Substitutions in an antibody Fv against a protein-tyrosine-phosphatase

The target is a Streptomycetaceae protein-tyrosine-phosphatase: MSVSRYRVCFVCTGNICRSPMAESVFRRALADRGLDGRVVVASAGTGGWHTGEPADPRATAALLAAGYDAGHTARQFRVDWFGRYDLVVALDRGHQRQLLRMAPTDQDILKIRLLRSFDPAAGPDGPDGPDVDVPDPYYGPDSGFEECLELIEAAMPGLLEAVAEQLGEPLAEKDPTP

The starting Fv, numbered sequentially along each chain: VH: EVQLQESGPSLVKPSQTLSLTCSVTGDSIKVNLWSWIRKFPGNKLEYMGYIFFDGTRYYHPSLKSRISITRDTSKNQYYLQLNSVTTEDTATYYCARGVSEYWGQGTSVTVSS VL: DIVLTQSPATLSVTPGDSVSLSCRASQSVDKSLHWYQQKSHESPRLLIKYANQRHSGIPSRFSGSGSGTDFTLSINSVETEDFGMYFCQQDGGSAITFGGGTKLEIK

The two are predicted to dock like this:
Amino acid sequence: MSVSRYRVCFVCTGNICRSPMAESVFRRALADRGLDGRVVVASAGTGGWHTGEPADPRATAALLAAGYDAGHTARQFRVDWFGRYDLVVALDRGHQRQLLRMAPTDQDILKIRLLRSFDPAAGPDGPDGPDVDVPDPYYGPDSGFEECLELIEAAMPGLLEAVAEQLGEPLAEKDPTP
Amino acid sequence: EVQLQESGPSLVKPSQTLSLTCSVTGDSIKVNLWSWIRKFPGNKLEYMGYIFFDGTRYYHPSLKSRISITRDTSKNQYYLQLNSVTTEDTATYYCARGVSEYWGQGTSVTVSS
Amino acid sequence: DIVLTQSPATLSVTPGDSVSLSCRASQSVDKSLHWYQQKSHESPRLLIKYANQRHSGIPSRFSGSGSGTDFTLSINSVETEDFGMYFCQQDGGSAITFGGGTKLEIK
Repeated sequence: MSVSRYRVCFVCTGNICRSPMAESVFRRALADRGLDGRVVVASAGTGGWHTGEPADPRATAALLAAGYDAGHTARQFRVDWFGRYDLVVALDRGHQRQLLRMAPTDQDILKIRLLRSFDPAAGPDGPDGPDVDVPDPYYGPDSGFEECLELIEAAMPGLLEAVAEQLGEPLAEKDPTP
Repeated sequence: EVQLQESGPSLVKPSQTLSLTCSVTGDSIKVNLWSWIRKFPGNKLEYMGYIFFDGTRYYHPSLKSRISITRDTSKNQYYLQLNSVTTEDTATYYCARGVSEYWGQGTSVTVSS
Repeated sequence: DIVLTQSPATLSVTPGDSVSLSCRASQSVDKSLHWYQQKSHESPRLLIKYANQRHSGIPSRFSGSGSGTDFTLSINSVETEDFGMYFCQQDGGSAITFGGGTKLEIK
């Protein structure tokens, strides 16, 4: 029997913009490091009104232009899904607060992380620290989706390192093959 | 049983920094979200900000240039600093677990010359 | 910031009356609106989360309704222990804000 896989779910509001992009980017980051067989990646929304829909066409376009897979079917995050995932990654502090209020136990609370908390350029210190939200691009111009993707990509090295550590596979130990 | 206790000065002069401590017992600040809220004379509430266990913070935009929330997990305490206070900062200050699920008793702070 | 307007500012009632308190948001907060009670010389406590979900330990005479911009806290058969201040709070916008409060007092 193979070892249980580590399970990550990205969460935004509708599961058609930010969290599908994060899912696709992280899945590729895992594949590039040979970890895709060890990690389950999914996404969901705090709301259910888009359930069954593909990603927003603008999110799809941004992903495809950057060379990512864009296949997606929207889902609503349910309270019992805290038992299905080891890490639940919120795209902004609003999602963080919603997941916190939903989580039934301290063990489930510990699964909640803000995506940009993994960005090494984001500081946790004081009022002068960088904005830690991935802004909602839905009501803005198409350039907001490109900005969203850039913020997501910037957090992926730190997220990948954290997940690899949980798997016992520190990234710093990989040597190039001669 | 969770208990939150605010402590700090009851009187601060204008232009100084207000520093408050929340001491938490019966729960660990290594988990959950820990917040500061204040109530002004006249019964107006203002949500000041929080620190989440992963180190991320939220600060009310009107306070963002003057507020700092920090923690010391070894003491199970978290802190409020509010710089450059004026008489308009006179309020009762509360710490709370979660966004505002469980509140401390509050500590009264007067800003006066 | 999303402004929450509570009305009335003061509500004078006799124990046993049923009452409704209003909270109106300047922009939609969907269901991200919460209700708090503060009695004299006590800290605030959470009554209702997400517009209509009663918090653990809160008596069933308290209920909430609404979505978007218009929200109501209802108290069926007010008891003497219910007098005090009531605040709504939203966390659906970029900033977290409270309403100005409604004072529930004995007539």

Every structure and binding outcome here is computed rather than measured.

The first variant is light-chain I96->V, where the isoleucine rests against the target's R97. Predicted binding is essentially unchanged, so the starting design remains the current lead. Valine still reaches R97, which suggests that the extra methyl group adds little.

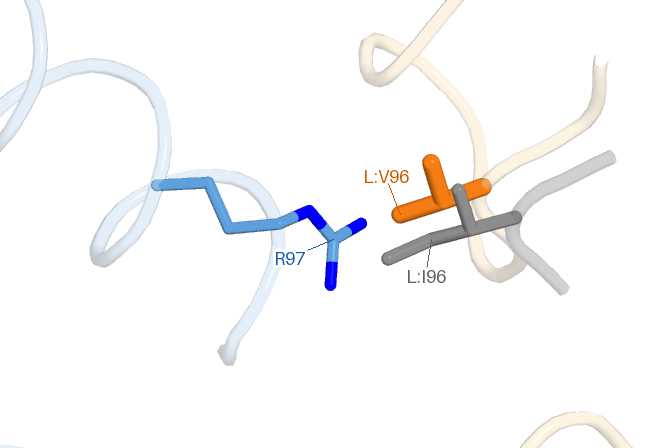
Light-chain I96->V beside target R97, with the old side chain gray, the new one orange and target residues blue. In every panel, a dashed line is a polar contact in that particular model; the text follows the consensus of the predictions, so the two can differ.

Light-chain G93->S replaces a glycine that only grazes target R97. Affinity is expected to stay about the same, and glycine is kept. The serine brushes target D92, G94 and R97 without forming a firm contact.

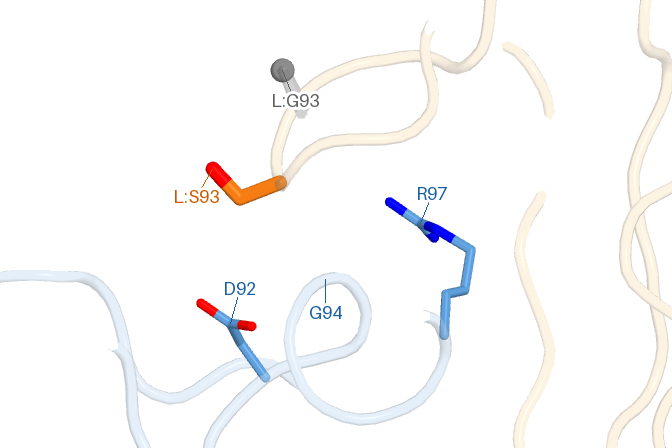
Light-chain G93->S near target D92, G94 and R97, with the old binder laid onto the new pose.

Next comes heavy-chain D54->Q + light-chain H34->G. The aspartate forms a salt bridge with target R113 and a hydrogen bond to the L114 backbone, while the histidine lies against target R101. The pair is predicted to impair binding and is dropped. Glutamine still touches R113 and bonds to the target's I112 backbone, but both original polar contacts are gone, and glycine has no steady contact. Either the lost charge pairing or the lost packing could be responsible.

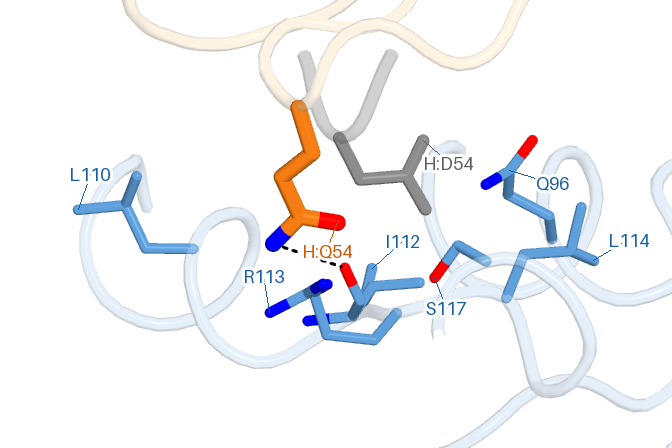
Heavy-chain D54->Q among target I112, R113 and L114.

In heavy-chain V31->I + R57->S, the valine sits against target D106, I109 and L110, and the arginine touches target P124 and hydrogen-bonds to its backbone. This variant is expected to reduce affinity sharply, so neither substitution stays. Isoleucine no longer contacts I109, and serine gives up P124, although the bond from its own backbone to target R93 persists. A poorer fit at either site may explain the drop.

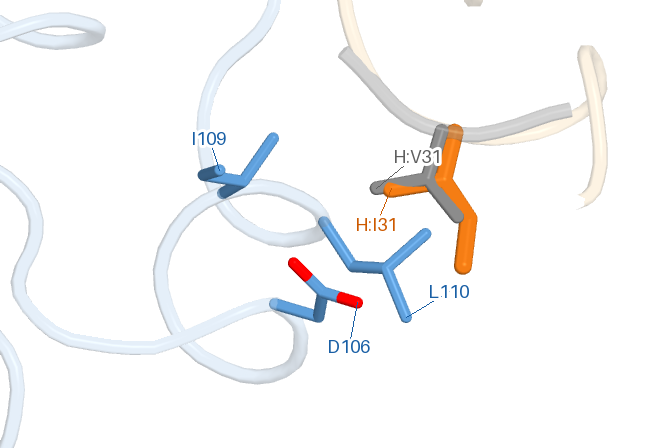
Heavy-chain V31->I beside target D106, I109 and L110.

Heavy-chain Y50->E + light-chain D91->S alters two partners of target R97. The tyrosine lies against that arginine and hydrogen-bonds to it and to target Q96. The aspartate bonds to R97 through its own backbone and forms a salt bridge with target R101. The combination is computed to be highly unfavorable and is discarded. No reliable pose emerges, so the new contacts are unknown, but disturbing the partners of both arginines at once is a plausible cause.

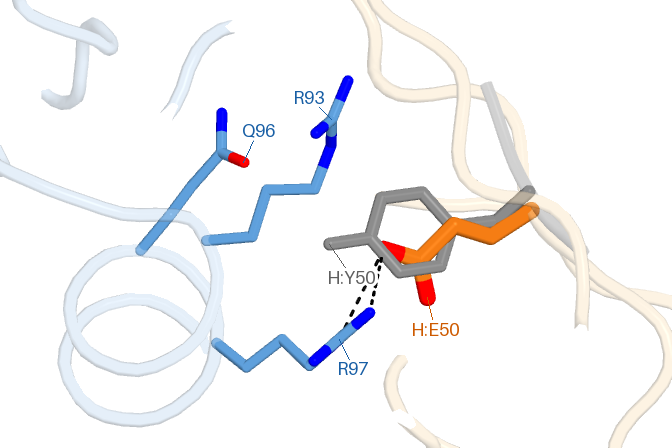
Heavy-chain Y50->E with target R93, Q96 and R97.

With heavy-chain F53->Q + T56->L, the outgoing phenylalanine contacts target I109, L110 and R113, while the threonine touches target L114 and S117 and hydrogen-bonds to Q96. The result is computed to be roughly neutral, and the current lead stands. Glutamine gains bonds to the target backbone at I109 and I112. Leucine keeps the threonine's packing but cannot bond to Q96, and heavy-chain Y50 loses its Q96 bond too. The gains and losses may cancel.

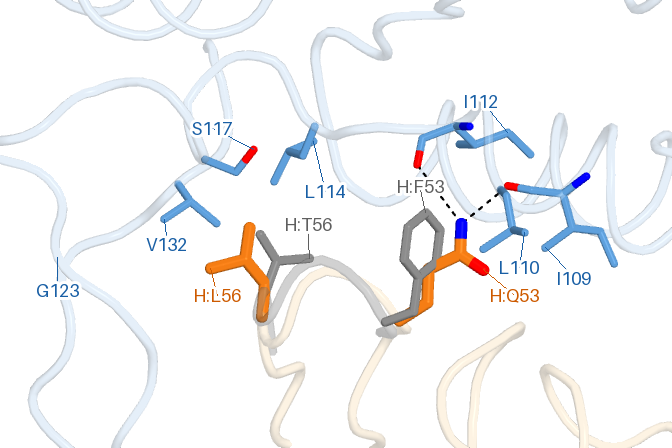
Heavy-chain F53->Q + T56->L among target I109, L110, I112, L114 and S117.

Heavy-chain F53->L changes only that phenylalanine, the one against target I109, L110 and R113. It is predicted to improve binding and becomes the current lead. Leucine's packing here narrows to I109, so the contacts alone do not explain the gain. Perhaps a smaller side chain fits this spot more easily.

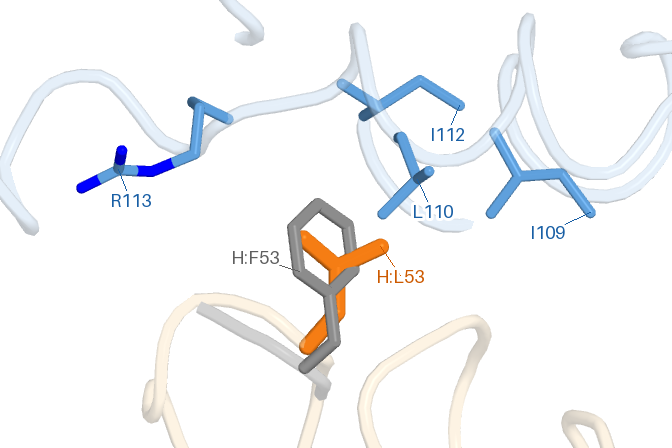
Heavy-chain F53->L beside target I109, L110, I112 and R113.

On that background comes heavy-chain F52->V + Y58->N. The phenylalanine spans target Q96, L100 and I112, whereas the tyrosine just skims target R93. The variant is predicted to diminish binding greatly and is set aside. Asparagine settles against R93, but valine falls short of I112. Heavy-chain Y50 and T56 also lose their hydrogen bonds to Q96, though heavy-chain D54 picks one up. Losing the ring is a likely cause, but this pair cannot isolate it.

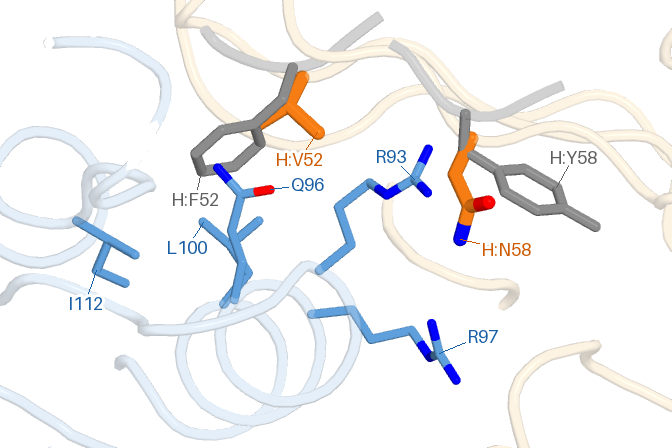
Heavy-chain F52->V + Y58->N with target R93, Q96, L100 and I112.

Light-chain Y50->F removes the hydroxyl from a ring that leans on target R101 in the current lead. The substitution is expected to enhance affinity and is carried forward. Phenylalanine contacts target Q98, R101 and M102. New hydrogen bonds also run from light-chain S32 to Q98, light-chain Y36 to R101, and light-chain K49 to the R101 backbone. The less polar ring may let the light chain sit more snugly on this helix.

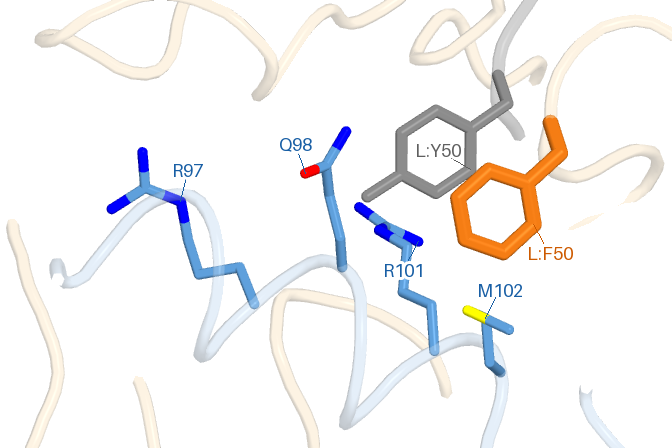
Light-chain Y50->F beside target Q98, R101 and M102.

Heavy-chain L53->H + light-chain S32->V replaces the leucine, now touching target I109 and R113, and the serine bonded to target Q98. Together they are predicted to boost binding, and both join the current lead. Histidine contacts target I109 and L110 and hydrogen-bonds to the I112 backbone, while valine trades the Q98 bond for packing. Heavy-chain D54 also regains its salt bridge to R113. Histidine may suit a site where nonpolar side chains border accessible backbone, though the credit cannot be divided between the substitutions.

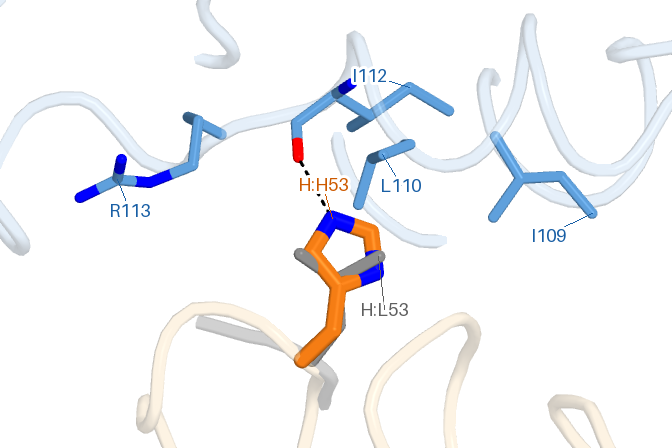
Heavy-chain L53->H among target I109, L110, I112 and R113.

In heavy-chain N32->S + D54->V, the asparagine touches target I109, and the aspartate engages target R113, S117 and the L114 backbone. This is expected to reduce affinity severely, leaving the current lead in place. Serine hardly reaches the target, and valine touches R113 with neither the salt bridge nor the backbone bond. Both variants lacking D54 fare worse in the predictions, which points to the carboxylate, although each carries a second substitution.

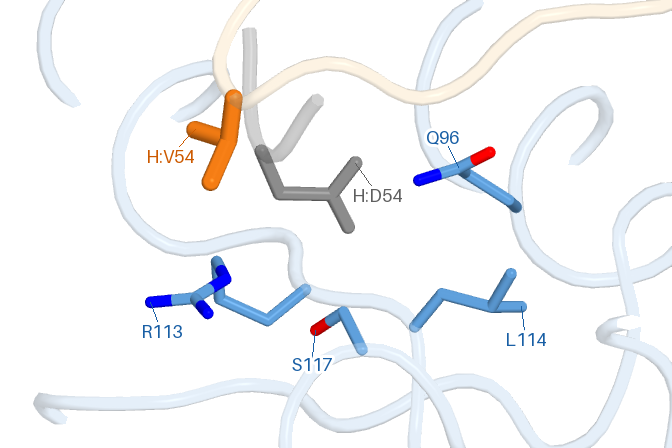
Heavy-chain D54->V near target R113, L114 and S117.

Heavy-chain L33->F + S100->Q enlarges a leucine resting on target L100 and a serine at the fringe of target R101. The pair is computed to be unfavorable and is not kept. Phenylalanine still contacts just L100, and glutamine only grazes target I109. Meanwhile heavy-chain N32 loses I109 and heavy-chain V99 loses target R97, so the added bulk may displace neighbors.

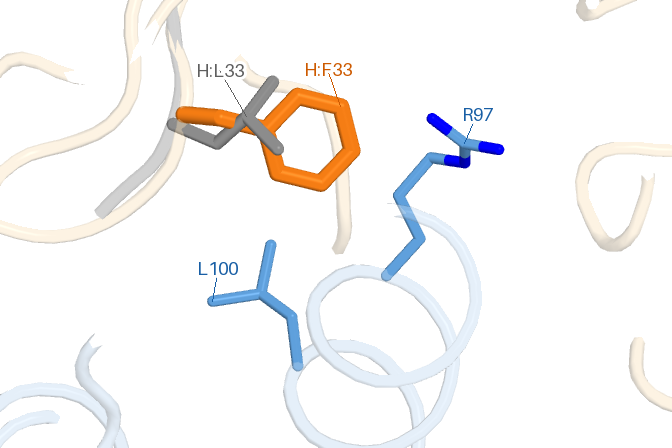
Heavy-chain L33->F beside target R97 and L100.

Heavy-chain S100->G + light-chain G93->A changes the same serine near target R101, plus a glycine whose backbone now bonds to target R97. Predicted affinity hardly moves, and neither is adopted. The new glycine has no stable contact, and alanine keeps the backbone bond, so these small side chains probably contribute little.

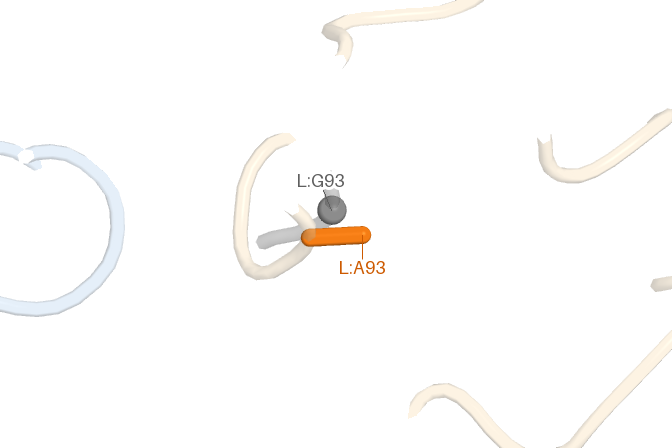
Light-chain G93->A, with no target residue close enough to be drawn.

Heavy-chain F52->N puts a small amide in place of the ring lying across target Q96, L100 and I112. It is predicted to impair binding, so phenylalanine stays. Asparagine makes only glancing contact with those residues, and heavy-chain Y50 again loses its Q96 bond. New polar contacts, including a salt bridge from light-chain D91 to target R97, apparently fail to compensate. As a lone substitution, this supports a need for nonpolar bulk here.

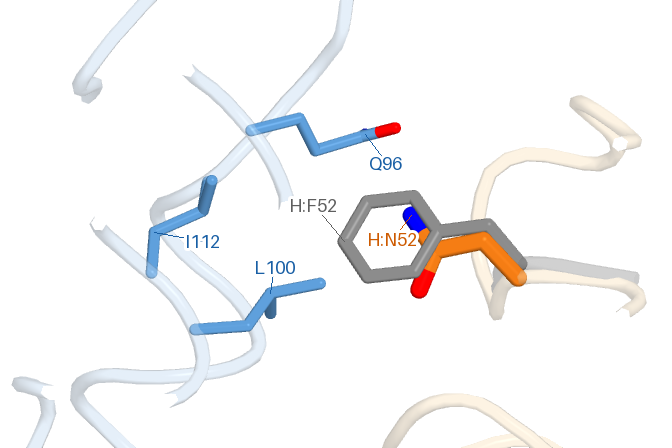
Heavy-chain F52->N beside target Q96, L100 and I112.

The best design overall carries heavy-chain F53->H + light-chain S32->V + light-chain Y50->F. Its interface is modelled with confidence, and these substitutions are predicted to improve binding greatly over the start.

Final design: VH: EVQLQESGPSLVKPSQTLSLTCSVTGDSIKVNLWSWIRKFPGNKLEYMGYIFHDGTRYYHPSLKSRISITRDTSKNQYYLQLNSVTTEDTATYYCARGVSEYWGQGTSVTVSS VL: DIVLTQSPATLSVTPGDSVSLSCRASQSVDKVLHWYQQKSHESPRLLIKFANQRHSGIPSRFSGSGSGTDFTLSINSVETEDFGMYFCQQDGGSAITFGGGTKLEIK

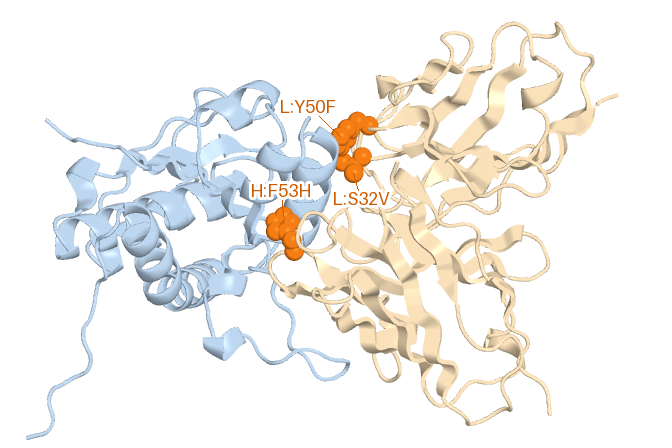
The whole final complex, target pale blue and binder pale orange, with side chains that differ from the start as orange spheres.

The predictions favor a binder that surrounds the target's R97 and R101 with rings, hydrogen-bond partners and a negative charge. Heavy-chain Y50 and light-chain H34 and D91 supply these, along with light-chain position 50, where phenylalanine is preferred to tyrosine. They also favor a large nonpolar ring at heavy-chain 52, across target Q96, L100 and I112, and probably aspartate at heavy-chain 54 for target R113 and the L114 backbone. At heavy-chain 53, leucine is preferred to phenylalanine, and histidine does better still when paired with valine at light-chain 32.

The modelled outcomes argue against shrinking heavy-chain F52. On the weaker evidence of paired substitutions, they also discourage neutralizing heavy-chain D54 or light-chain D91, altering heavy-chain V31 and R57 together, and adding bulk at heavy-chain 33 and 100. Small changes at light-chain 93 and 96 are expected to make little difference.